Nanobody design against a DUF6455 domain-containing protein from Rhodobacterales

Target sequence, possibly one domain of the protein: MSGALNRMMSDFRRRQRVRHAMFDHLGIDITDEQAPAHFDELRDTLVACNRCNCTDTCARWIAQGHPGTPHFCRARTAFQKLELASAARPRLREAAE

Starting nanobody, numbered sequentially along the chain rather than by an antibody scheme: EVQLVESGGGLVQAGDSLRLSCTASGRTSGIRASAWFRQAPGKEREFVSVIIWIIDTTDYADSVRGRFSISADSAKNTVYLQMNSLKPEDTAVYYCAVLLPRNLQGINDPDLYDHWGQGTQVTVSS

A model of the two together, with the target as the first chain:
Amino acid sequence: MSGALNRMMSDFRRRQRVRHAMFDHLGIDITDEQAPAHFDELRDTLVACNRCNCTDTCARWIAQGHPGTPHFCRARTAFQKLELASAARPRLREAAE
Amino acid sequence: EVQLVESGGGLVQAGDSLRLSCTASGRTSGIRASAWFRQAPGKEREFVSVIIWIIDTTDYADSVRGRFSISADSAKNTVYLQMNSLKPEDTAVYYCAVLLPRNLQGINDPDLYDHWGQGTQVTVSS
């Protein structure tokens, strides 16, 4: 496997790991039941993060614990919508859902 | 459940180095972040350092930046805190904590963490 292909695969994997870390950061938890209603937002985060040139800066933003999404994020609206959909559900200790 | 065991604390002189370890066992597959906090007598627990495992990204409190280094060994479920150029004000009980999947905003706030080790004493004499 060529060095260029190895770098491309590694870059893709890191970008997706940072996208998943942003889900954790924002508390995004979209259930399988909810996913069809949010497909556009999920796809938009995937596409934007895969093309992102600010991946390391985004990772540092997350590690610093800053609230919300970074201002430079091209998927900011999609992350915000997913965050709102997740925040509408009660926390785990609530038995009634 | 997750169990955390710290080790490596002790009594050292100012300027010395010390390496703390925190090994997680039990249901560790969901751990997203591991952090070190410390508590000096009469003070609240304060943030020292954090690592977010899947992105291998770290942050530090300003008081330790440049002197302390956090690292992780995912194969051993172990997080390390390398403490260099120790000062008497670093004297505290050092706690390891882990964060399972949920909101990471405020990752430097001890109230976010549910799973803690027992703590290991670090004493730095002048």

All structures and outcomes here are computed predictions, and none has been measured in an experiment.

We begin with I54L/T58A in the binder's CDR2. Ile54 lies against the target's helical Arg17 and hydrogen bonds to it through its own backbone, while Thr58 only grazes the target's Ala63. Against the starting design, I54L/T58A wins on predicted binding. Leu54 lacks the hydrogen bond here but spreads across the target's Arg17, His20 and Ala21, and Ala58 remains peripheral. Broader coverage of the helix may help, but the mutations arrive together, so neither can take the credit. This mutant becomes the baseline, the best design so far, on which further mutations are made.

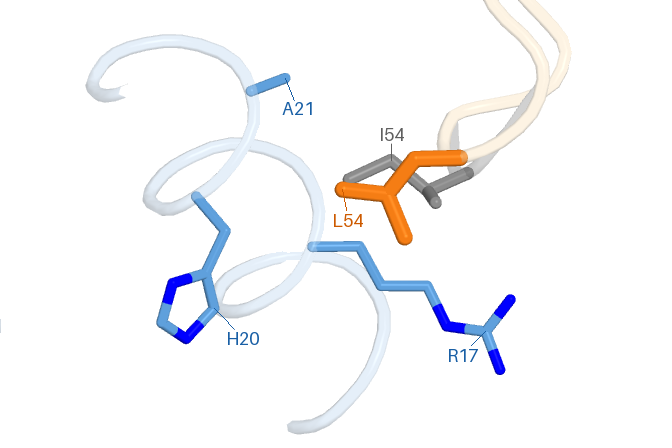
I54L beside the target's Arg17, His20 and Ala21, with the old side chain in gray, the new one in orange and target residues in blue. Only one of the repeated predictions is pictured each time, with dashes for its possible hydrogen bonds; only those that persist from model to model count as bonds in the text.

R32N changes CDR1, where the binder's Arg32 forms a salt bridge with the target's Asp24. What R32N produces in the model is essentially unaltered binding. The short, neutral Asn32 hardly reaches Asp24. An exposed salt bridge often gains little over leaving both charges in water, which may be why this one is dispensable. The baseline stays.

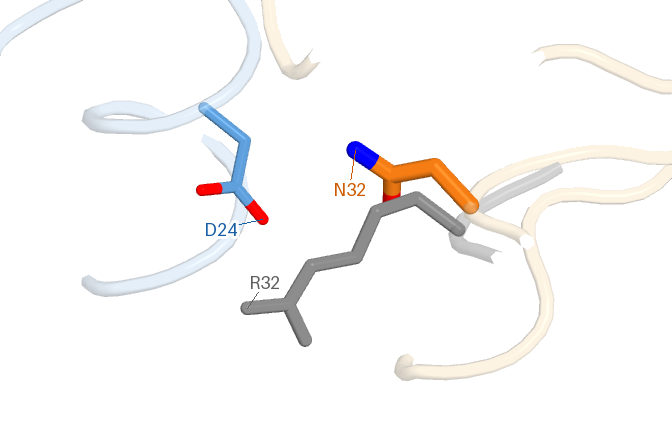
R32N with the target's Asp24.

R32Y/L54V alters both the binder's partner for Asp24 and the leucine covering the target's Arg17, His20 and Ala21. This mutant is predicted to bind less avidly than the baseline. Tyr32 rests on Asp24 and hydrogen bonds to the backbone of Ala21, but has no charge for a salt bridge. Val54 contacts only Arg17, with a backbone hydrogen bond, and the binder's Leu104 stops lying against the target's His25. The bulky ring may disturb the fit nearby, though we cannot separate its effect from the valine's. Neither mutation is kept.

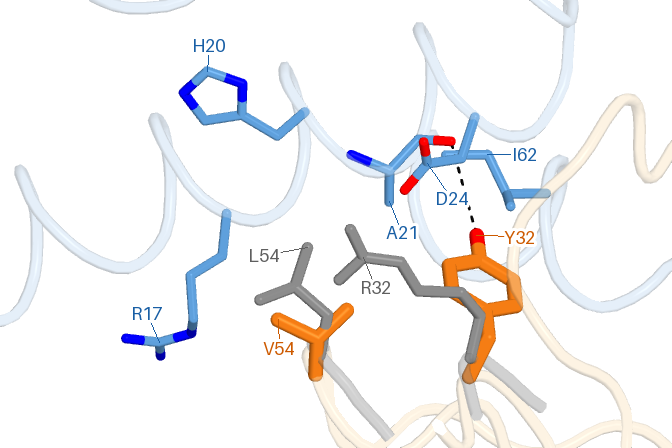
R32Y/L54V with the target's Arg17, His20, Ala21, Asp24 and Ile62.

V50S/T57N returns to CDR2. The binder's Val50 brushes the target's Ala63, and Thr57 sits against Ala59 and Arg60 on the same helix. Swapped into the baseline, V50S/T57N is predicted to impair binding severely. The model cannot place this mutant reliably, so there are no new contacts to read. Both mutations replace a branched side chain with a more polar one, which could weaken the fit to an alanine-rich surface or unsettle CDR2 itself. Either could be responsible, and both are dropped.

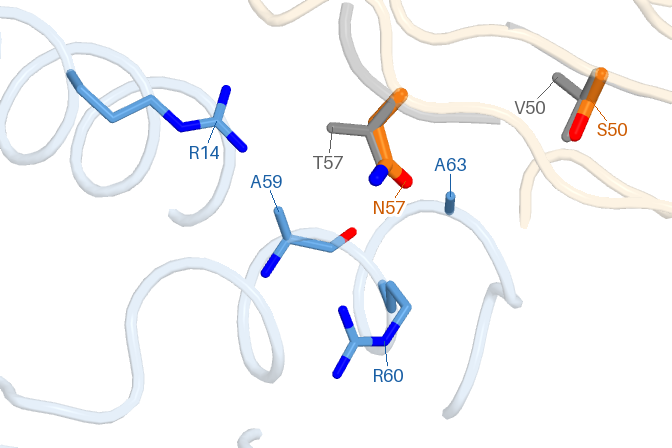
V50S/T57N, overlaid on the baseline's pose, with the target's Arg14, Ala59, Arg60 and Ala63.

Q105R takes us to CDR3. The binder's Gln105 lies against the target's His25 and Pro67 and hydrogen bonds to the backbone of Gly68 in a loop. With Q105R, the binder's predicted hold on the target loosens. Arg105 finds no lasting contact, and neighboring Leu104 loses its backbone hydrogen bond with His25, although the binder's Ile107 gains a contact with Ala63. A long, charged side chain seems to fit poorly where the neutral amide sat. Gln105 stays.

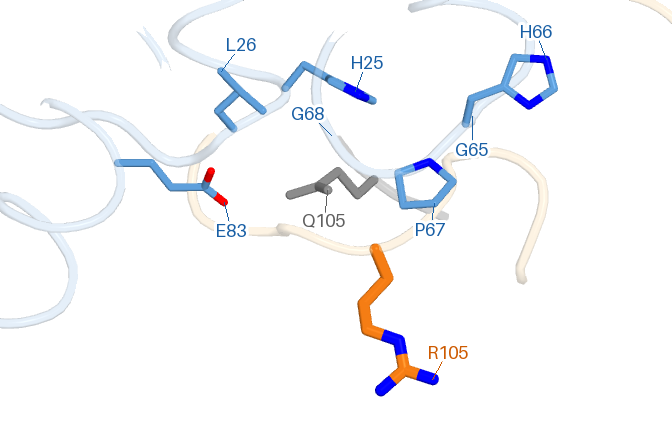
Q105R with target residues including His25, Pro67, Gly68 and Glu83.

L54A trims the binder's side chain that spans the target's Arg17, His20 and Ala21. Against the baseline, L54A ties on predicted binding. Ala54 gives up those side-chain contacts but makes a backbone hydrogen bond to Arg17. Either that bond compensates, or leucine's extra surface is worth less than it looks. The baseline keeps Leu54.

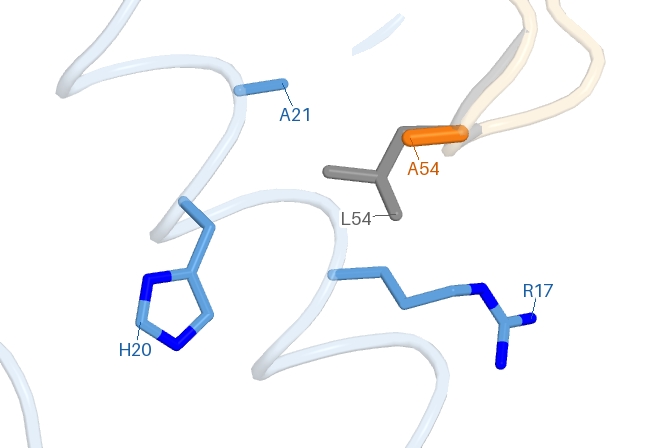
L54A with the target's Arg17, His20 and Ala21.

I55A makes a similar cut one position along. The binder's Ile55 nestles among the target's Arg17, Val18, Ala21 and Ala59, and its backbone hydrogen bonds to Arg14. What I55A produces is far weaker predicted binding, with no dependable placement on the target. Ile55 bridges two helical stretches over a largely nonpolar patch, and a methyl group probably leaves that space unfilled. Adjacent positions can thus differ greatly in their tolerance of alanine. The mutation is discarded.

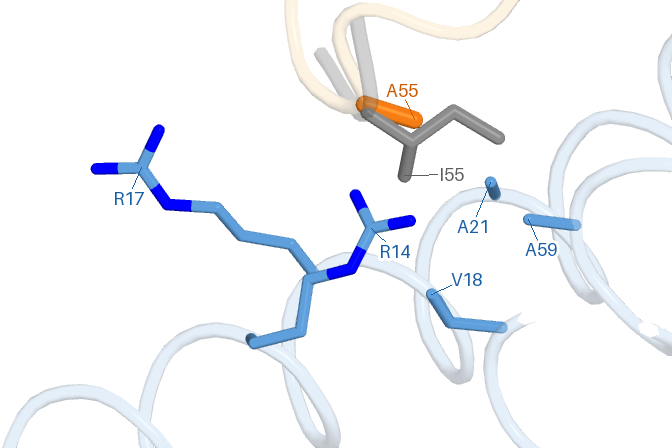
I55A, overlaid on the baseline's pose, with the target's Arg14, Arg17, Val18, Ala21 and Ala59.

Q105N shortens the binder's glutamine that touches the target's His25, Pro67 and Gly68. The Q105N mutant is expected to bind less avidly than the baseline. Asn105 retains only the Pro67 contact. The binder's Asn103 gains a backbone hydrogen bond with Asp24, but Leu104 again loses its own with His25. Taken with Q105R, this suggests that the site needs an amide with the reach of glutamine, which may also hold the adjacent backbone in place. Gln105 is retained.

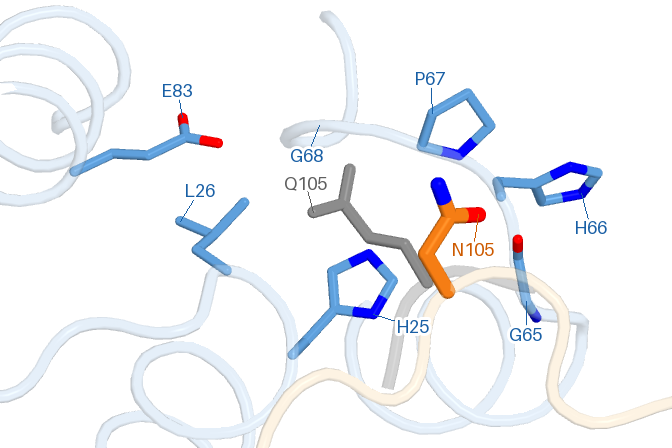
Q105N with target residues including His25, Pro67 and Gly68.

I55E/N103V changes two binder loops. Ile55 fills the patch around the target's Val18, Ala21 and Ala59, while Asn103 in CDR3 skims the stretch from Asp24 to Gly27. Swapped into the baseline, the pair is expected to impair binding drastically, and the model settles on no trustworthy arrangement. Burying a carboxylate on a nonpolar patch is costly, even with the target's Arg14 and Arg17 nearby. That explanation agrees with the sensitivity seen in I55A, but N103V may contribute too. The baseline is unchanged.

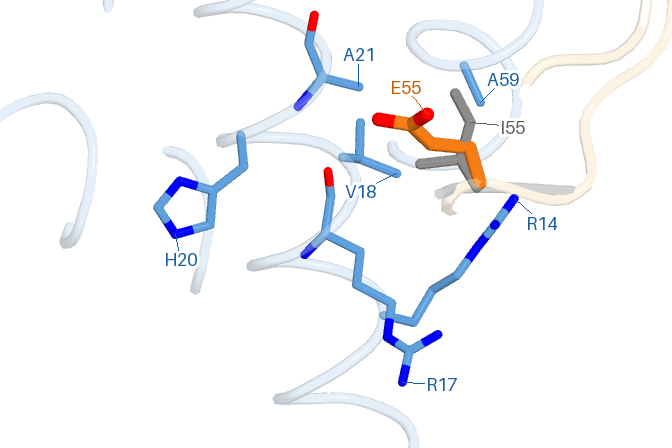
I55E, overlaid on the baseline's pose, with target residues including Arg14, Arg17, Val18, Ala21 and Ala59.

R32K exchanges one positive side chain for another at the binder's salt bridge to the target's Asp24. With R32K, the modelled hold on the target tightens. Lys32 preserves the salt bridge and also lies snugly against Asp24. Since neutral asparagine matches arginine, charge alone is unlikely to be the explanation, and the slimmer lysine may simply fit better. R32K joins the baseline.

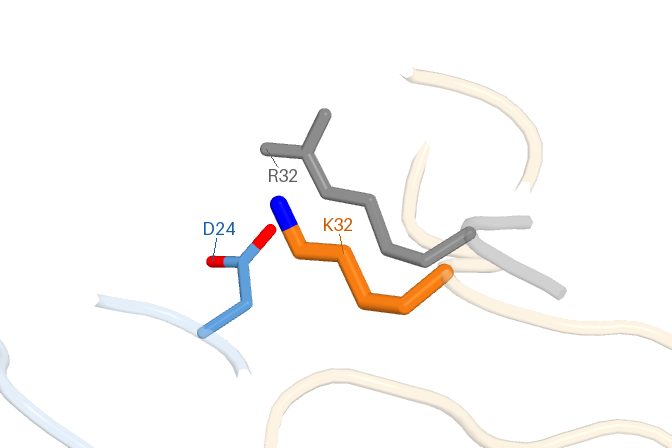
R32K with the target's Asp24.

I107P replaces the binder's CDR3 residue that rests against Gly65 in a target loop. Against the baseline, I107P loses on predicted binding by a wide margin, and its position on the target is uncertain. Proline restricts the backbone and lacks an amide hydrogen. It may therefore distort the stretch of CDR3 that carries Leu104, Gln105 and Gly106, costing much more than the isoleucine's own contact. Ile107 stays.

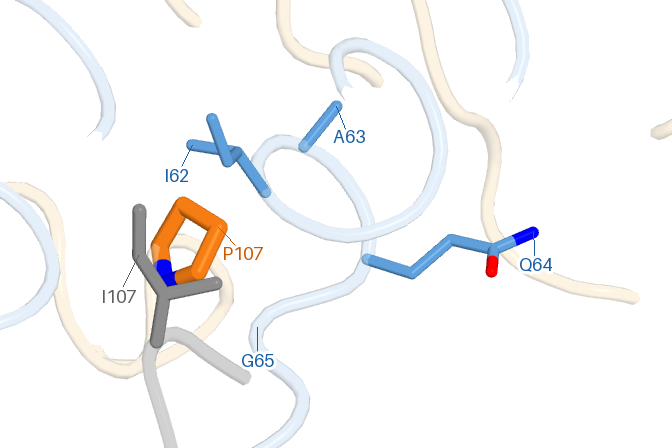
I107P with the target's Ile62, Ala63, Gln64 and Gly65.

L54I restores the binder's original residue in place of the leucine on the target's Arg17, His20 and Ala21. What L54I produces is about the same predicted binding. Ile54 touches Arg17 and Ala21, loses His20, and makes the backbone hydrogen bond to Arg17. Leucine, isoleucine and alanine all appear acceptable, which cautions against attributing the first mutant's gain to leucine alone. Leu54 remains in the baseline.

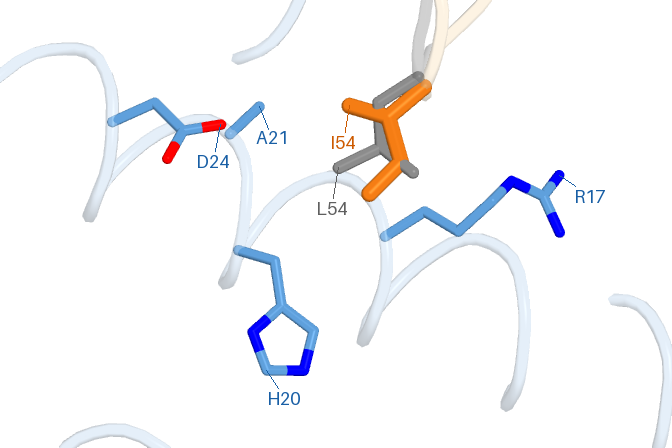
L54I with the target's Arg17, His20, Ala21 and Asp24.

P101A changes a CDR3 proline of the binder that has no persistent contact with the target. The P101A mutant is predicted to bind more avidly than the baseline. Ala101 makes no lasting contact either, but its neighbor Arg102 now hydrogen bonds to the backbone of the target's Ile28, in a loop. The effect is presumably indirect: removing the proline ring may let CDR3 adopt a better-fitting shape. P101A is carried forward.

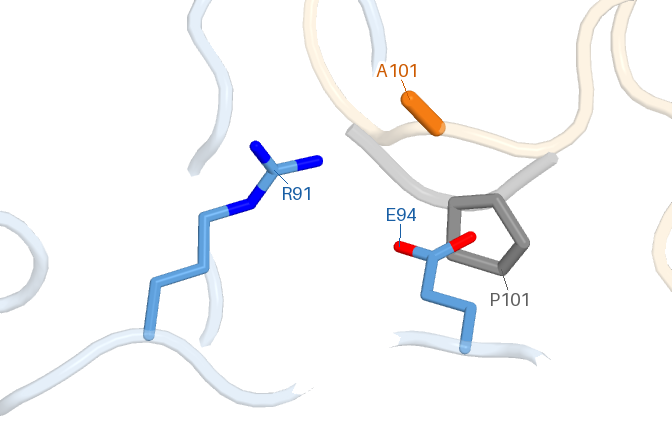
P101A with the target's Arg91 and Glu94.

S29F puts an aromatic ring in the binder's CDR1, where Ser29 has no consistent contact with the target. Swapped into the baseline, S29F does not appreciably alter predicted binding. Phe29 finds no stable partner, so its added surface appears to go unused. The bond from the binder's Arg102 to the target's Ile28 also disappears without an evident penalty, so that bond may not account for the gain from P101A. The baseline keeps Ser29.

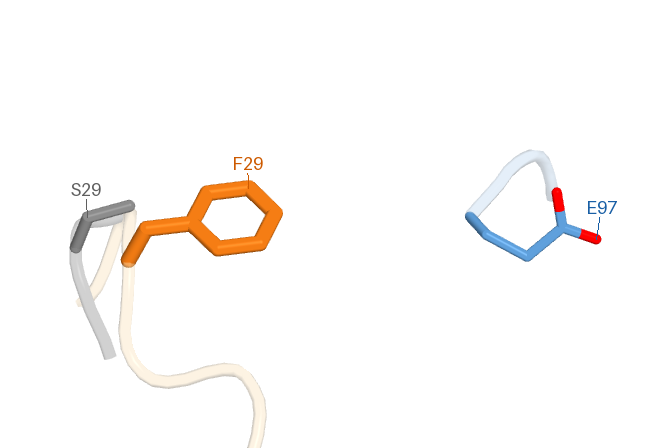
S29F with the target's Glu97.

I55V/A58Y shrinks one CDR2 side chain and enlarges another. The binder's Ile55 contacts the target's Arg17, Val18, Ala21 and Ala59 and bonds to Arg14, whereas Ala58 is only just in touch with Ala63. With I55V/A58Y, the computed hold on the target loosens. Val55 keeps the same packing partners but loses the backbone hydrogen bond to Arg14, and Tyr58 still only grazes Ala63. Incomplete filling of the patch would fit the other results at position 55, though the tyrosine cannot be ruled out as a cause. Neither is adopted.

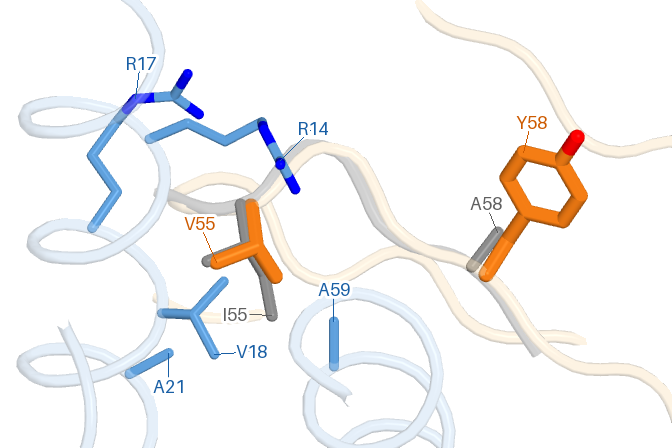
I55V/A58Y with the target's Arg14, Arg17, Val18, Ala21 and Ala59.

L54E introduces a negative charge where the binder's Leu54 covers the target's Arg17, His20 and Ala21 and, in the current baseline, bonds to Arg17 through its backbone. Against the baseline, L54E loses on computed binding. Glu54 keeps its contacts with Arg17 and adds a hydrogen bond to His20, but it leaves Ala21 and comes close to the target's Asp24. Since alanine is tolerated, repulsion from Asp24 and the cost of stripping water from the charge are likelier causes than lost packing. Leu54 stays.

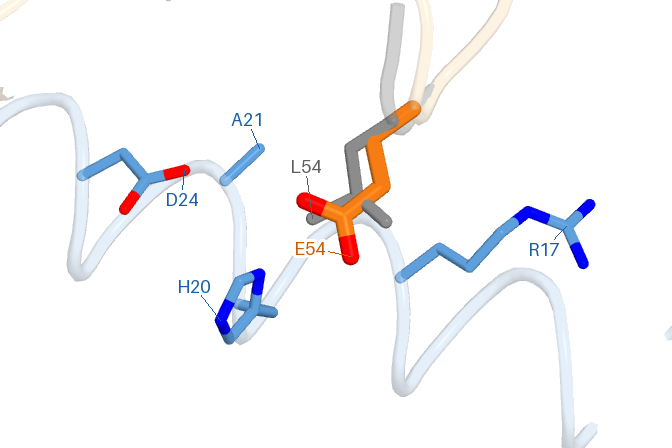
L54E with the target's Arg17, His20, Ala21 and Asp24.

The best design overall is R32K/I54L/T58A/P101A. It is predicted to bind far better than the starting nanobody, and its interface is modelled with confidence.

Final sequence: EVQLVESGGGLVQAGDSLRLSCTASGRTSGIKASAWFRQAPGKEREFVSVIIWLIDTADYADSVRGRFSISADSAKNTVYLQMNSLKPEDTAVYYCAVLLARNLQGINDPDLYDHWGQGTQVTVSS

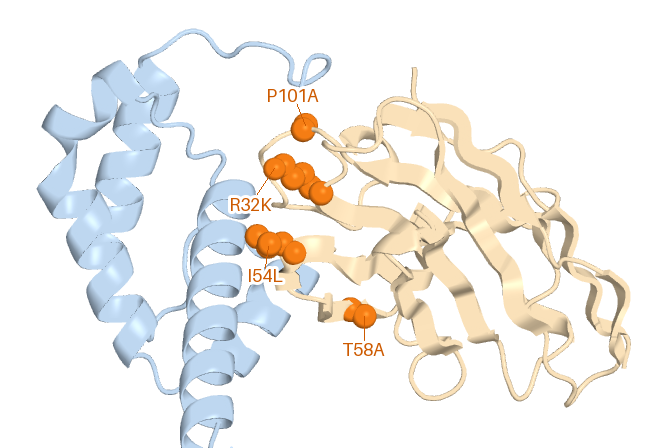
The final complex, with the target in pale blue, the binder in pale orange and the side chains that differ from the start as orange spheres.

For this target, the predictions favor a CDR2 anchored by a full-sized hydrophobic side chain, Ile55, among the target's Arg17, Val18, Ala21 and Ala59. Binder position 54 accepts nonpolar residues from alanine to leucine. Ile52, Thr57 and Asp59 of the binder line the target helix from Ala59 to Gln64, and Val50 and Thr57 are best retained, although they were only changed together. Opposite the target's Asp24, lysine is the preferred residue tried at binder position 32.

In CDR3, the predictions favor glutamine at 105 to reach the target's His25, Pro67 and Gly68, with Leu104 and Gly106 making backbone hydrogen bonds to His25 and Gly65. They prefer alanine to proline at 101 and isoleucine to proline at 107. They argue against shrinking or charging position 55, placing an acid at 54 near the target's Asp24, and substituting arginine or asparagine at 105, and they show no benefit from aromatic bulk at 29, where it finds no partner.